Engineer: The target is a YCII-related domain-containing protein from a Chloroflexota bacterium: MAKYMFLQYVDESKAPRPGTPELQQQIDAFARYLEEVQAAGVFLNGDPCQPSASGFSVTAHDGQAKTTNGPMHPQSPWLNGYFVLDCKDREEAGRWAAKNPAAKGGTVEVHPILSLM

The starting design is an 80-residue minibinder: MRGLSREQRERALVQRYTYLWLLMYYQSKAAAARSGYADLTAREVFDALHDFAVGYLNEKGVSEEMQREIKRRVLEEVLR

Co-folded model of the target and the binder:
């Protein structure tokens, strides 16, 4: 068993509006995903992010910090949320990534987390 | 959720729907900004979404007691 970080990248220009069928479809897709990972006992944590415009980056050089507002990459898709799942191996993690709703029309980037303990 | 205690099932349900309500909120905020309504307050966005979110939880059979706890957690996050 190992922990895997799943980074969800989506196209914010297609964010559904309240009260539309598109919002319900997106919420249902994430509801099914969350239900499945919780039922399988692999769910450790997950949070949706605020819109990418509220993000920022900091680079430090010679004791000076420079902050750049907005997502690091200027073009969609942008980070929209994350999950941490406790998977048997890379193969299981890949199957969960394929089921993540962000994998459709966006991308899920998966990183195994080092176990230092 | 076979093999889980009642408490574990209720905790999972609260975690799930808190996540989903926050997702609805942030997606709606992003859509509003894209449509020229970037100046809406957190409360205005929450209020505009409220009936949709409650209706969704009702459809899933989430009890009123658990809906109150989920709403409390969502408000703590978005009004902070």
């Amino acid at each position: 068993m190992a922990k895997y970080m799943f980074l969800q990248y989506v196209d914010e220009s297609k964010a559904p509006r309240p009260g539309t069928p598109e919002l319900q479809q997106q919420i249902d897709a994430f509801a099914r995903y969350l239900e499945e990972v919780q039922a399988a006992g692999v769910f450790l944590n997950g949070d949706p992010c605020q819109p990418s415009a509220s993000g920022f980056s900091v680079t430090a050089h010679d004791g000076q910090a420079k902050t750049t507002n907005g997502p690091m990459h200027p073009q969609s898709p942008w980070l929209n949320g994350y999950f941490v799942l406790d998977c048997k191996d890379r193969e299981e993690a890949g199957r969960w990534a394929a089921k993540n709703p962000a994998a459709k029309g966006g991308t899920v980037e998966v990183h195994p987390i080092l176990s230092l303990m | 959720m076979r093999g889980l205690s009642r408490e574990q099932r209720e905790r999972a349900l609260v975690q799930r729907y808190t996540y989903l309500w926050l997702l609805m909120y942030y997606q709606s905020k992003a859509a509003a900004a894209r449509s020229g309504y970037a100046d809406l307050t957190a409360r205005e966005v929450f209020d505009a979404l409220h009936d949709f979110a409650v209706g969704y939880l009702n459809e899933k059979g989430v009890s009123e007691e658990m809906q109150r706890e989920i709403k409390r957690r969502v408000l703590e996050e978005v009004l902070r």

How does it sit?

Analyst: Every structure and binding outcome here is computed, not measured. The binder's first helix lays Tyr19, Leu20 and Leu23 across a largely hydrophobic patch that includes target Ile27, Phe30, Leu34 and Pro48. Its Arg16 hydrogen-bonds to target Gln38, and its Arg34 reaches the target loop around Ser13. The second helix meets target Gln24 and Asp28. This is our initial working design, and all edits are to the binder.

Engineer: What does tyrosine 19 to phenylalanine do?

Analyst: Predicted affinity is about the same. Either ring rests against target Leu34, Gly46, Asp47, Pro48 and Phe83, so the hydroxyl appears dispensable. Tyr19 stays.

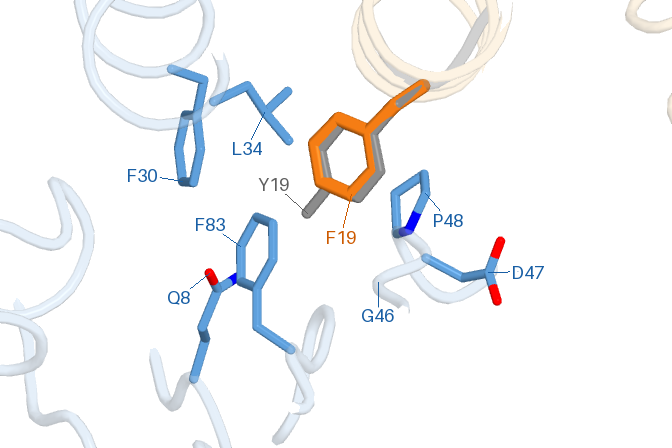
Tyrosine 19 to phenylalanine, with the old side chain gray, the new one orange, and target residues including Leu34, Pro48 and Phe83 blue. Dashes in these pictures mark polar contacts in a single prediction; only those that persist from model to model count as bonds in the text.

Engineer: How about leucine 20 to tyrosine, leucine 23 to tyrosine and alanine 30 to tryptophan?

Analyst: That mutant is expected to be a far weaker binder. Both leucines originally touch target Ile27 and Phe30, and the alanine touches target Pro51. The larger aromatics may overcrowd these sites, but the mutant cannot be placed reliably, and no single edit can be blamed.

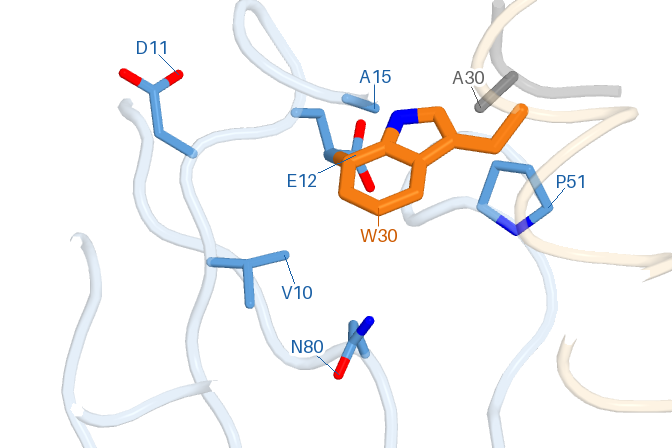
Alanine 30 to tryptophan, with target Glu12, Pro51 and Asn80.

Engineer: And arginine 34 to methionine?

Analyst: It scores level with the working design, which stays. Methionine still touches target Ser13 but loses the hydrogen bonds to the target backbone at Ser13 and Ala15, suggesting they add little.

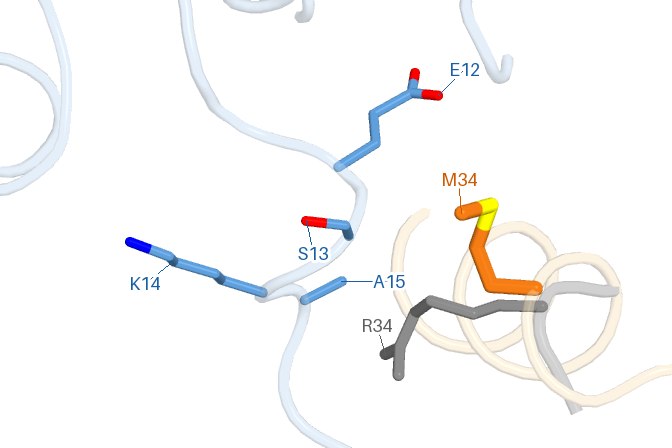
Arginine 34 to methionine, with target Ser13 and Ala15.

Engineer: What about alanine 32 to phenylalanine?

Analyst: This is predicted to boost binding. The alanine, on the first helix, has no consistent target contact, whereas phenylalanine reaches target Pro18. Aromatic rings fit well against proline, which probably explains the gain. Phe32 joins the working design.

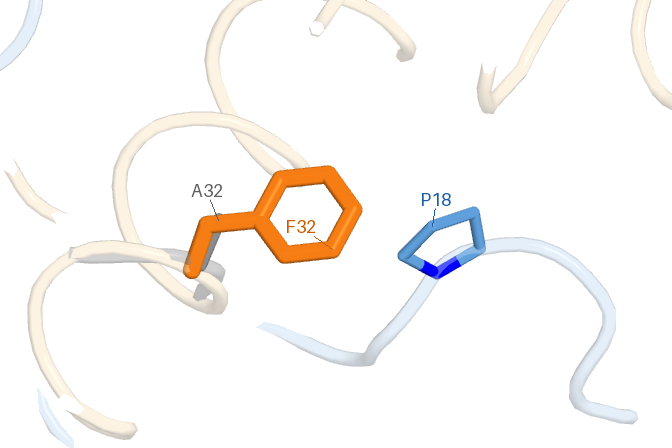
Alanine 32 to phenylalanine, with target Pro18.

Engineer: Suppose we combine arginine 34 to methionine, leucine 49 to phenylalanine and phenylalanine 52 to tyrosine?

Analyst: Predicted affinity is lower, so none is kept. Met34 again loses the hydrogen bonds to the target backbone. On the second helix, Phe49 meets target Pro18 and Leu23, while Tyr52 leaves target Gly19 and Leu23 and bonds to the backbone of target Gln24. Binder Ser28 also loses target Pro18. Added bulk may shift the fit, but the edits' shares are unclear.

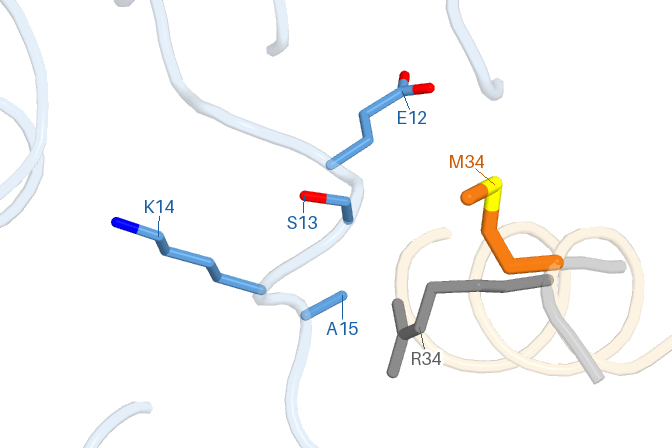
Arginine 34 to methionine, with target Glu12, Ser13 and Ala15.

Engineer: And arginine 16 to alanine, tyrosine 19 to phenylalanine and lysine 60 to methionine?

Analyst: The mutant scores far below the working design, with no dependable bound arrangement. It removes the arginine that engages target Leu34, Glu35 and Gln38, and the lysine that pairs with target Asp28. Since Phe19 alone is tolerated, losing one or both charged residues is the likelier cause.

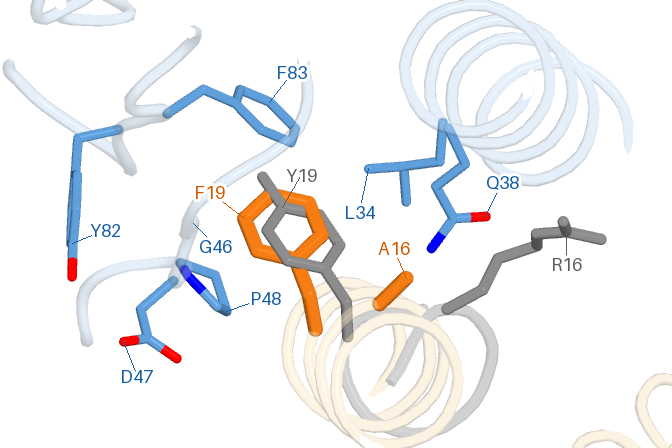
Tyrosine 19 to phenylalanine and arginine 16 to alanine, with target Leu34, Gln38 and Phe83.

Engineer: What happens with tyrosine 26 to serine?

Analyst: It is predicted to bind much more tightly. The tyrosine lies along target residues Pro48 to Pro51, while serine hydrogen-bonds to the backbone of target Cys49. Binder Leu23, Lys29 and Ala30 gain contacts with target Pro48, Gln50 and Glu12, respectively, so the smaller residue may let the first helix settle closer. Ser26 is carried forward.

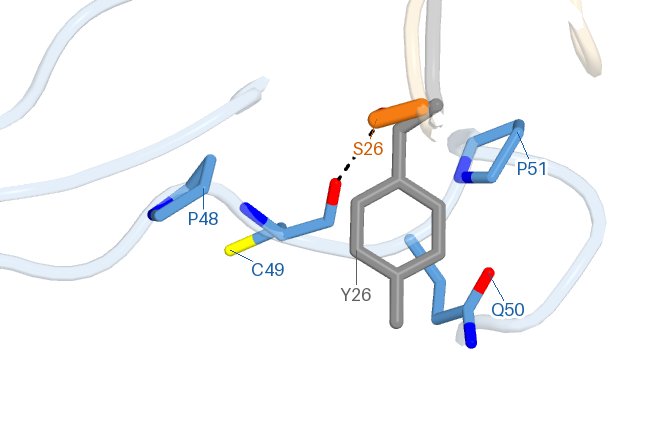
Tyrosine 26 to serine, with target Pro48, Cys49, Gln50 and Pro51.

Engineer: How about serine 35 to aspartate, leucine 49 to valine and tyrosine 56 to phenylalanine?

Analyst: This is expected to be a stronger binder, and all three edits enter the working design. Asp35 forms a salt bridge with target Arg17, where serine by now has no stable contact. Val49 rests on target Pro18, which leucine only grazes. Phe56 keeps target Ile27 but gives up target Gln24 and Asp28. The charge pairing plausibly helps, though its contribution is not isolated.

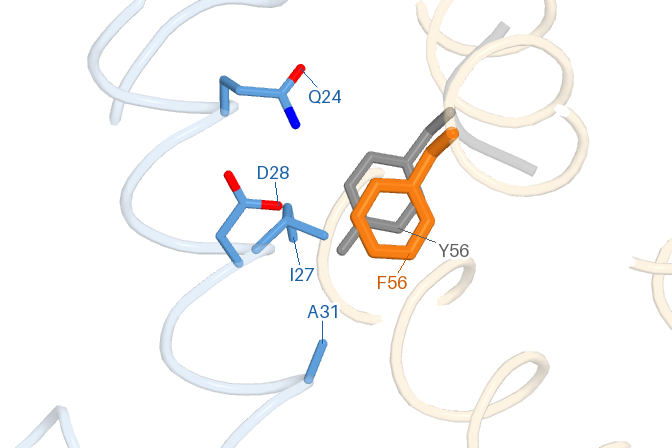
Tyrosine 56 to phenylalanine, with target Gln24, Ile27 and Asp28.

Engineer: And alanine 12 to valine, arginine 16 to tyrosine and aspartate 35 to threonine?

Analyst: Together they are predicted to diminish binding sharply. Val12 and Tyr16 touch target Gln38 without the earlier hydrogen bonds. The salt bridges to target Glu35 and Arg17 both vanish, although Thr35 hydrogen-bonds to the latter. Packing apparently cannot replace these polar links.

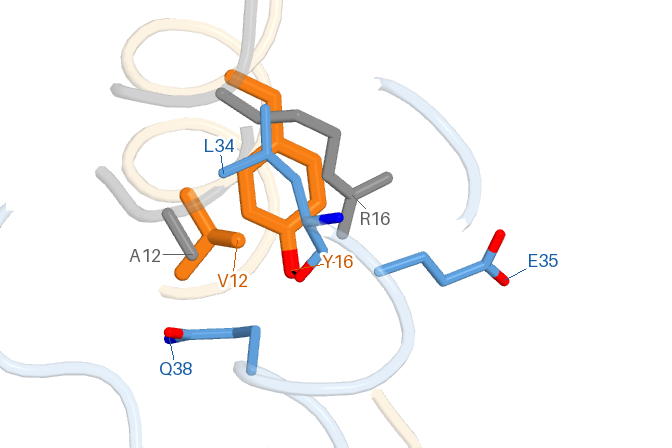
Arginine 16 to tyrosine and alanine 12 to valine, with target Leu34, Glu35 and Gln38.

Engineer: What does phenylalanine 52 to leucine do?

Analyst: Predicted binding hardly moves. Leucine keeps target Leu23 but loses target Gln24 and Ile27, so those ring contacts seem expendable. Phe52 stays.

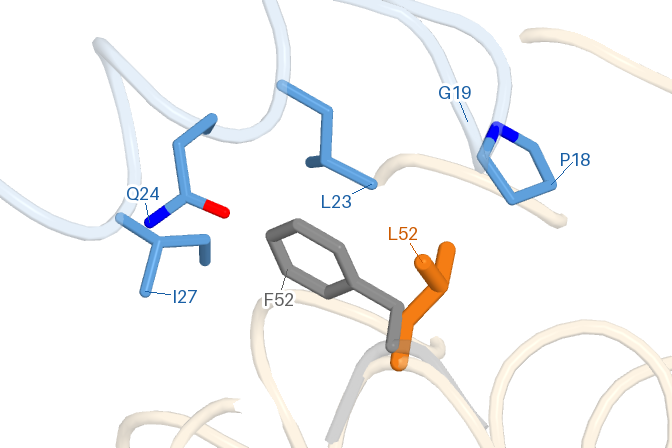
Phenylalanine 52 to leucine, with target Leu23, Gln24 and Ile27.

Engineer: And phenylalanine 52 to serine?

Analyst: It also scores about even and is not adopted. Serine trades the ring's packing for a hydrogen bond to the backbone of target Gly19, suggesting this position need not be hydrophobic.

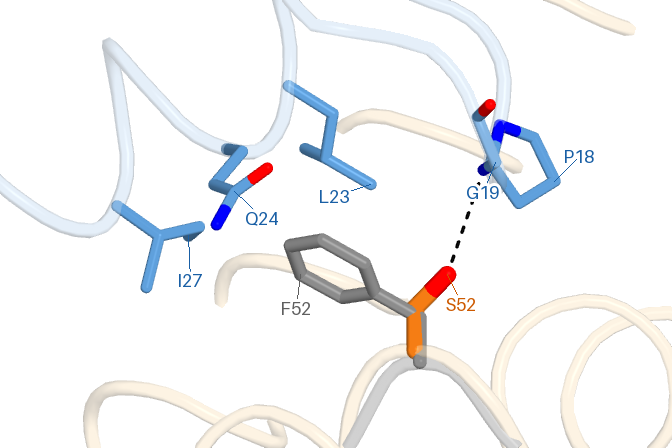
Phenylalanine 52 to serine, with target Gly19, Leu23 and Gln24.

Engineer: What about glutamine 27 to tyrosine?

Analyst: Expected affinity is essentially unchanged. From the first helix, both residues touch target Pro16 and hydrogen-bond to target Gln26. Tyrosine also reaches target Leu23, without evident benefit, so Gln27 remains.

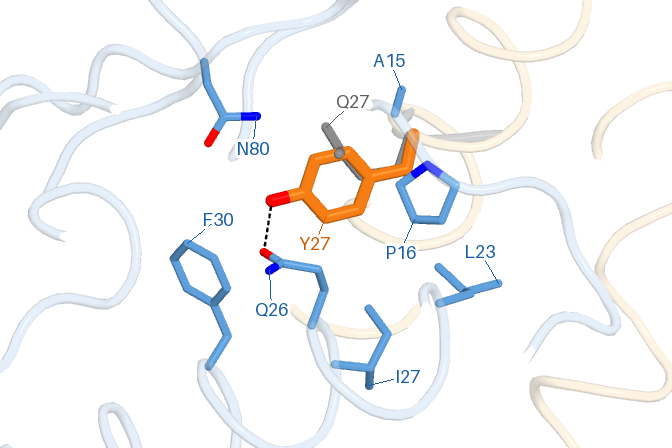
Glutamine 27 to tyrosine, with target Pro16, Leu23 and Gln26.

Engineer: And the binder's leucine 23 to proline?

Analyst: That mutant is predicted to bind far more weakly. Leucine sits against target Ile27, Phe30 and Pro48, while with proline no trustworthy complex emerges. Proline lacks the backbone hydrogen a helix needs, so it probably distorts the helix as well as removing central packing.

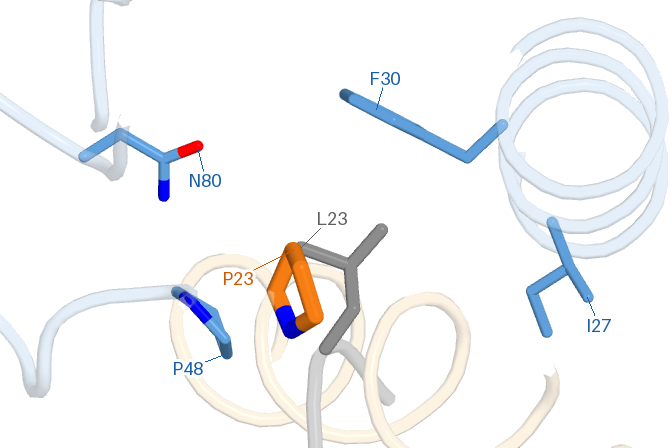
Leucine 23 to proline, with target Ile27, Phe30 and Pro48.

Engineer: How do tyrosine 19 to phenylalanine, phenylalanine 32 to leucine and phenylalanine 52 to glutamine fare together?

Analyst: They score alongside the working design, which stands. Phe19 preserves the tyrosine's contacts, and Leu32 loses target Arg17 but keeps target Pro18. Gln52 bonds to the target backbone at Gly19 and Thr20. A nonaromatic hydrophobic residue may therefore suffice against that proline.

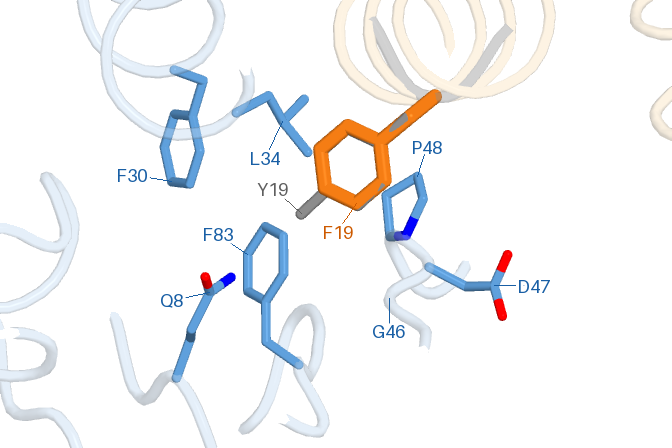
Tyrosine 19 to phenylalanine, with target Leu34, Pro48 and Phe83.

Engineer: What about arginine 34 to proline?

Analyst: It is expected to be a weaker binder. The contacts with target Ser13 and Ala15 disappear, as does binder Gln27's hydrogen bond to target Gln26. Because methionine alone is tolerated here, backbone distortion is a likelier cause than lost charge.

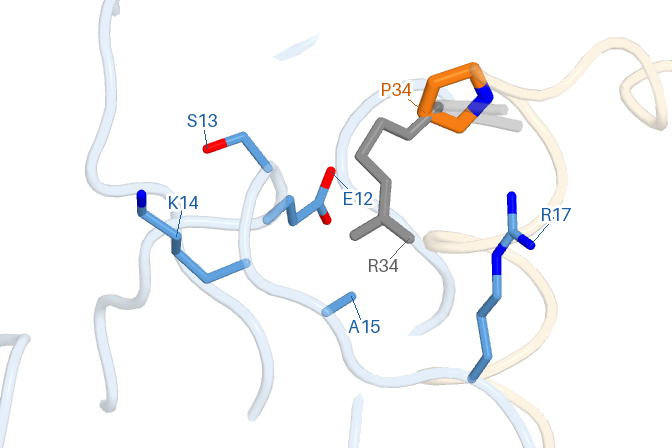
Arginine 34 to proline, with target Ser13, Ala15 and Arg17.

Engineer: And tyrosine 19 to methionine?

Analyst: Predicted affinity holds steady. Methionine keeps target Leu34, Gly46 and Phe83, exchanging target Asp47 and Pro48 for Phe43. This patch seems to accept a flexible hydrophobic chain in place of a ring. Tyr19 is retained.

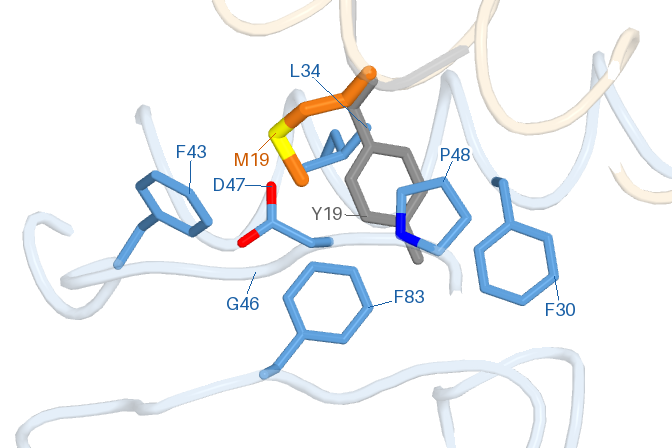
Tyrosine 19 to methionine, with target Leu34, Phe43 and Phe83.

Engineer: What does phenylalanine 52 to glutamine do alone?

Analyst: It is predicted to bind about as tightly, and Phe52 stays. Glutamine keeps target Leu23 and bonds to the target backbone at Gly19 and Thr20, perhaps offsetting the lost packing.

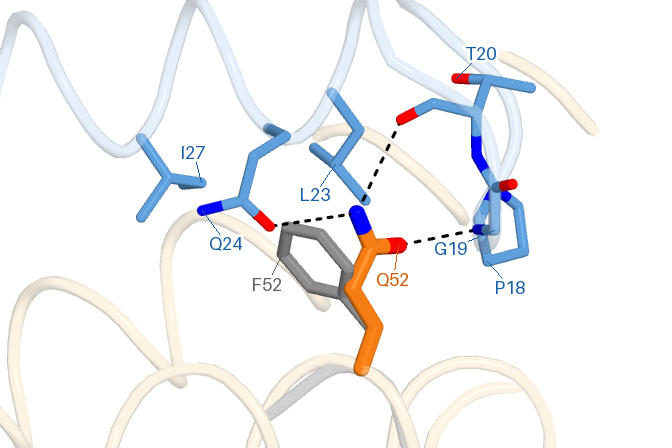
Phenylalanine 52 to glutamine, with target Gly19, Thr20 and Leu23.

Engineer: And phenylalanine 52 to glutamate?

Analyst: Again, no real change is predicted, so the working design stands. A hydrogen bond to the backbone of target Gly19 replaces the ring's contacts. Even a charge appears acceptable here.

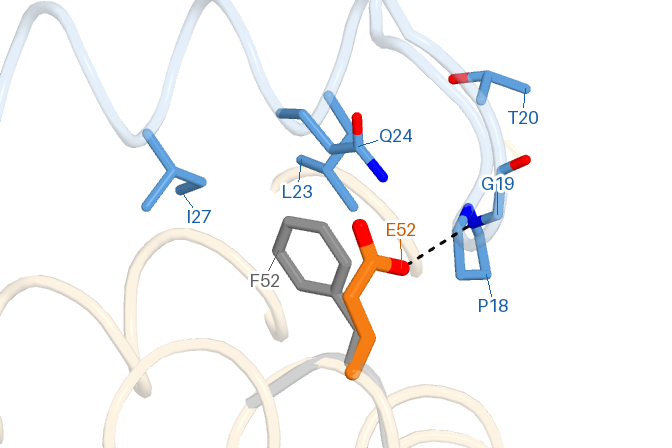
Phenylalanine 52 to glutamate, with target Gly19, Leu23 and Gln24.

Engineer: How about alanine 31 to glutamine?

Analyst: This mutant scores below the working design. Alanine fits against target Ala15 and Arg17, while glutamine keeps only the latter. Binder Gln27 also loses target Pro16 and Gln26, suggesting that the longer side chain disturbs the fit against this loop.

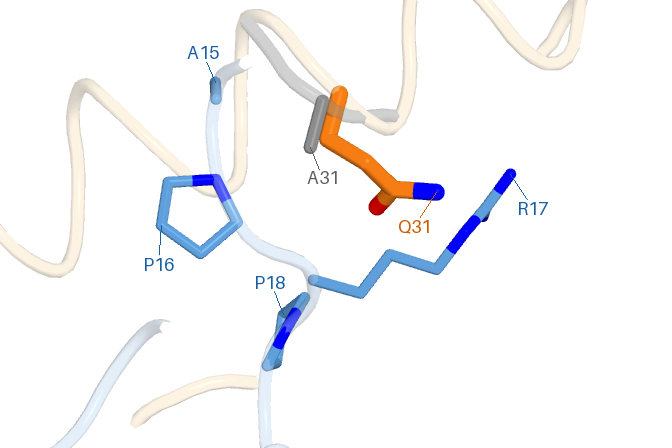
Alanine 31 to glutamine, with target Ala15, Pro16 and Arg17.

Engineer: Which design comes out best overall?

Analyst: The working design carrying Ser26, Phe32, Asp35, Val49 and Phe56 is predicted to bind far more tightly than the start, with a confidently modelled interface. Its sequence is: MRGLSREQRERALVQRYTYLWLLMYSQSKAAFARDGYADLTAREVFDAVHDFAVGFLNEKGVSEEMQREIKRRVLEEVLR

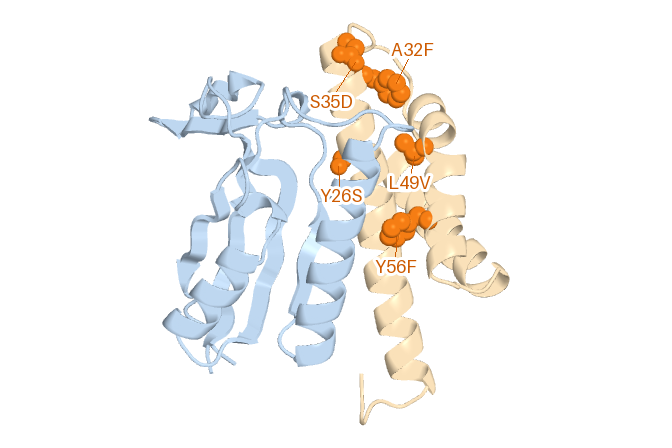
The whole final complex, with the target pale blue, the binder pale orange and side chains that differ from the start as orange spheres.

Engineer: So what does this target want from a binder?

Analyst: The predictions favor an unbroken first helix, with leucines at binder positions 20 and 23 against target Ile27 and Phe30, and a sizeable hydrophobic residue at binder position 19. They prefer small side chains at binder positions 26 and 31, and a hydrophobic one at 32 to cover target Pro18. Binder Arg16 and Asp35 complement target Glu35 and Arg17, though that evidence comes from combined edits, as does the support for the leucine at 20 and for binder Val49 and Phe56. Binder position 52 accepts varied chemistry. The predictions argue against proline within the first helix, bulky aromatics together at binder positions 20, 23 and 30, and stripping away the charged pairs that flank the hydrophobic center.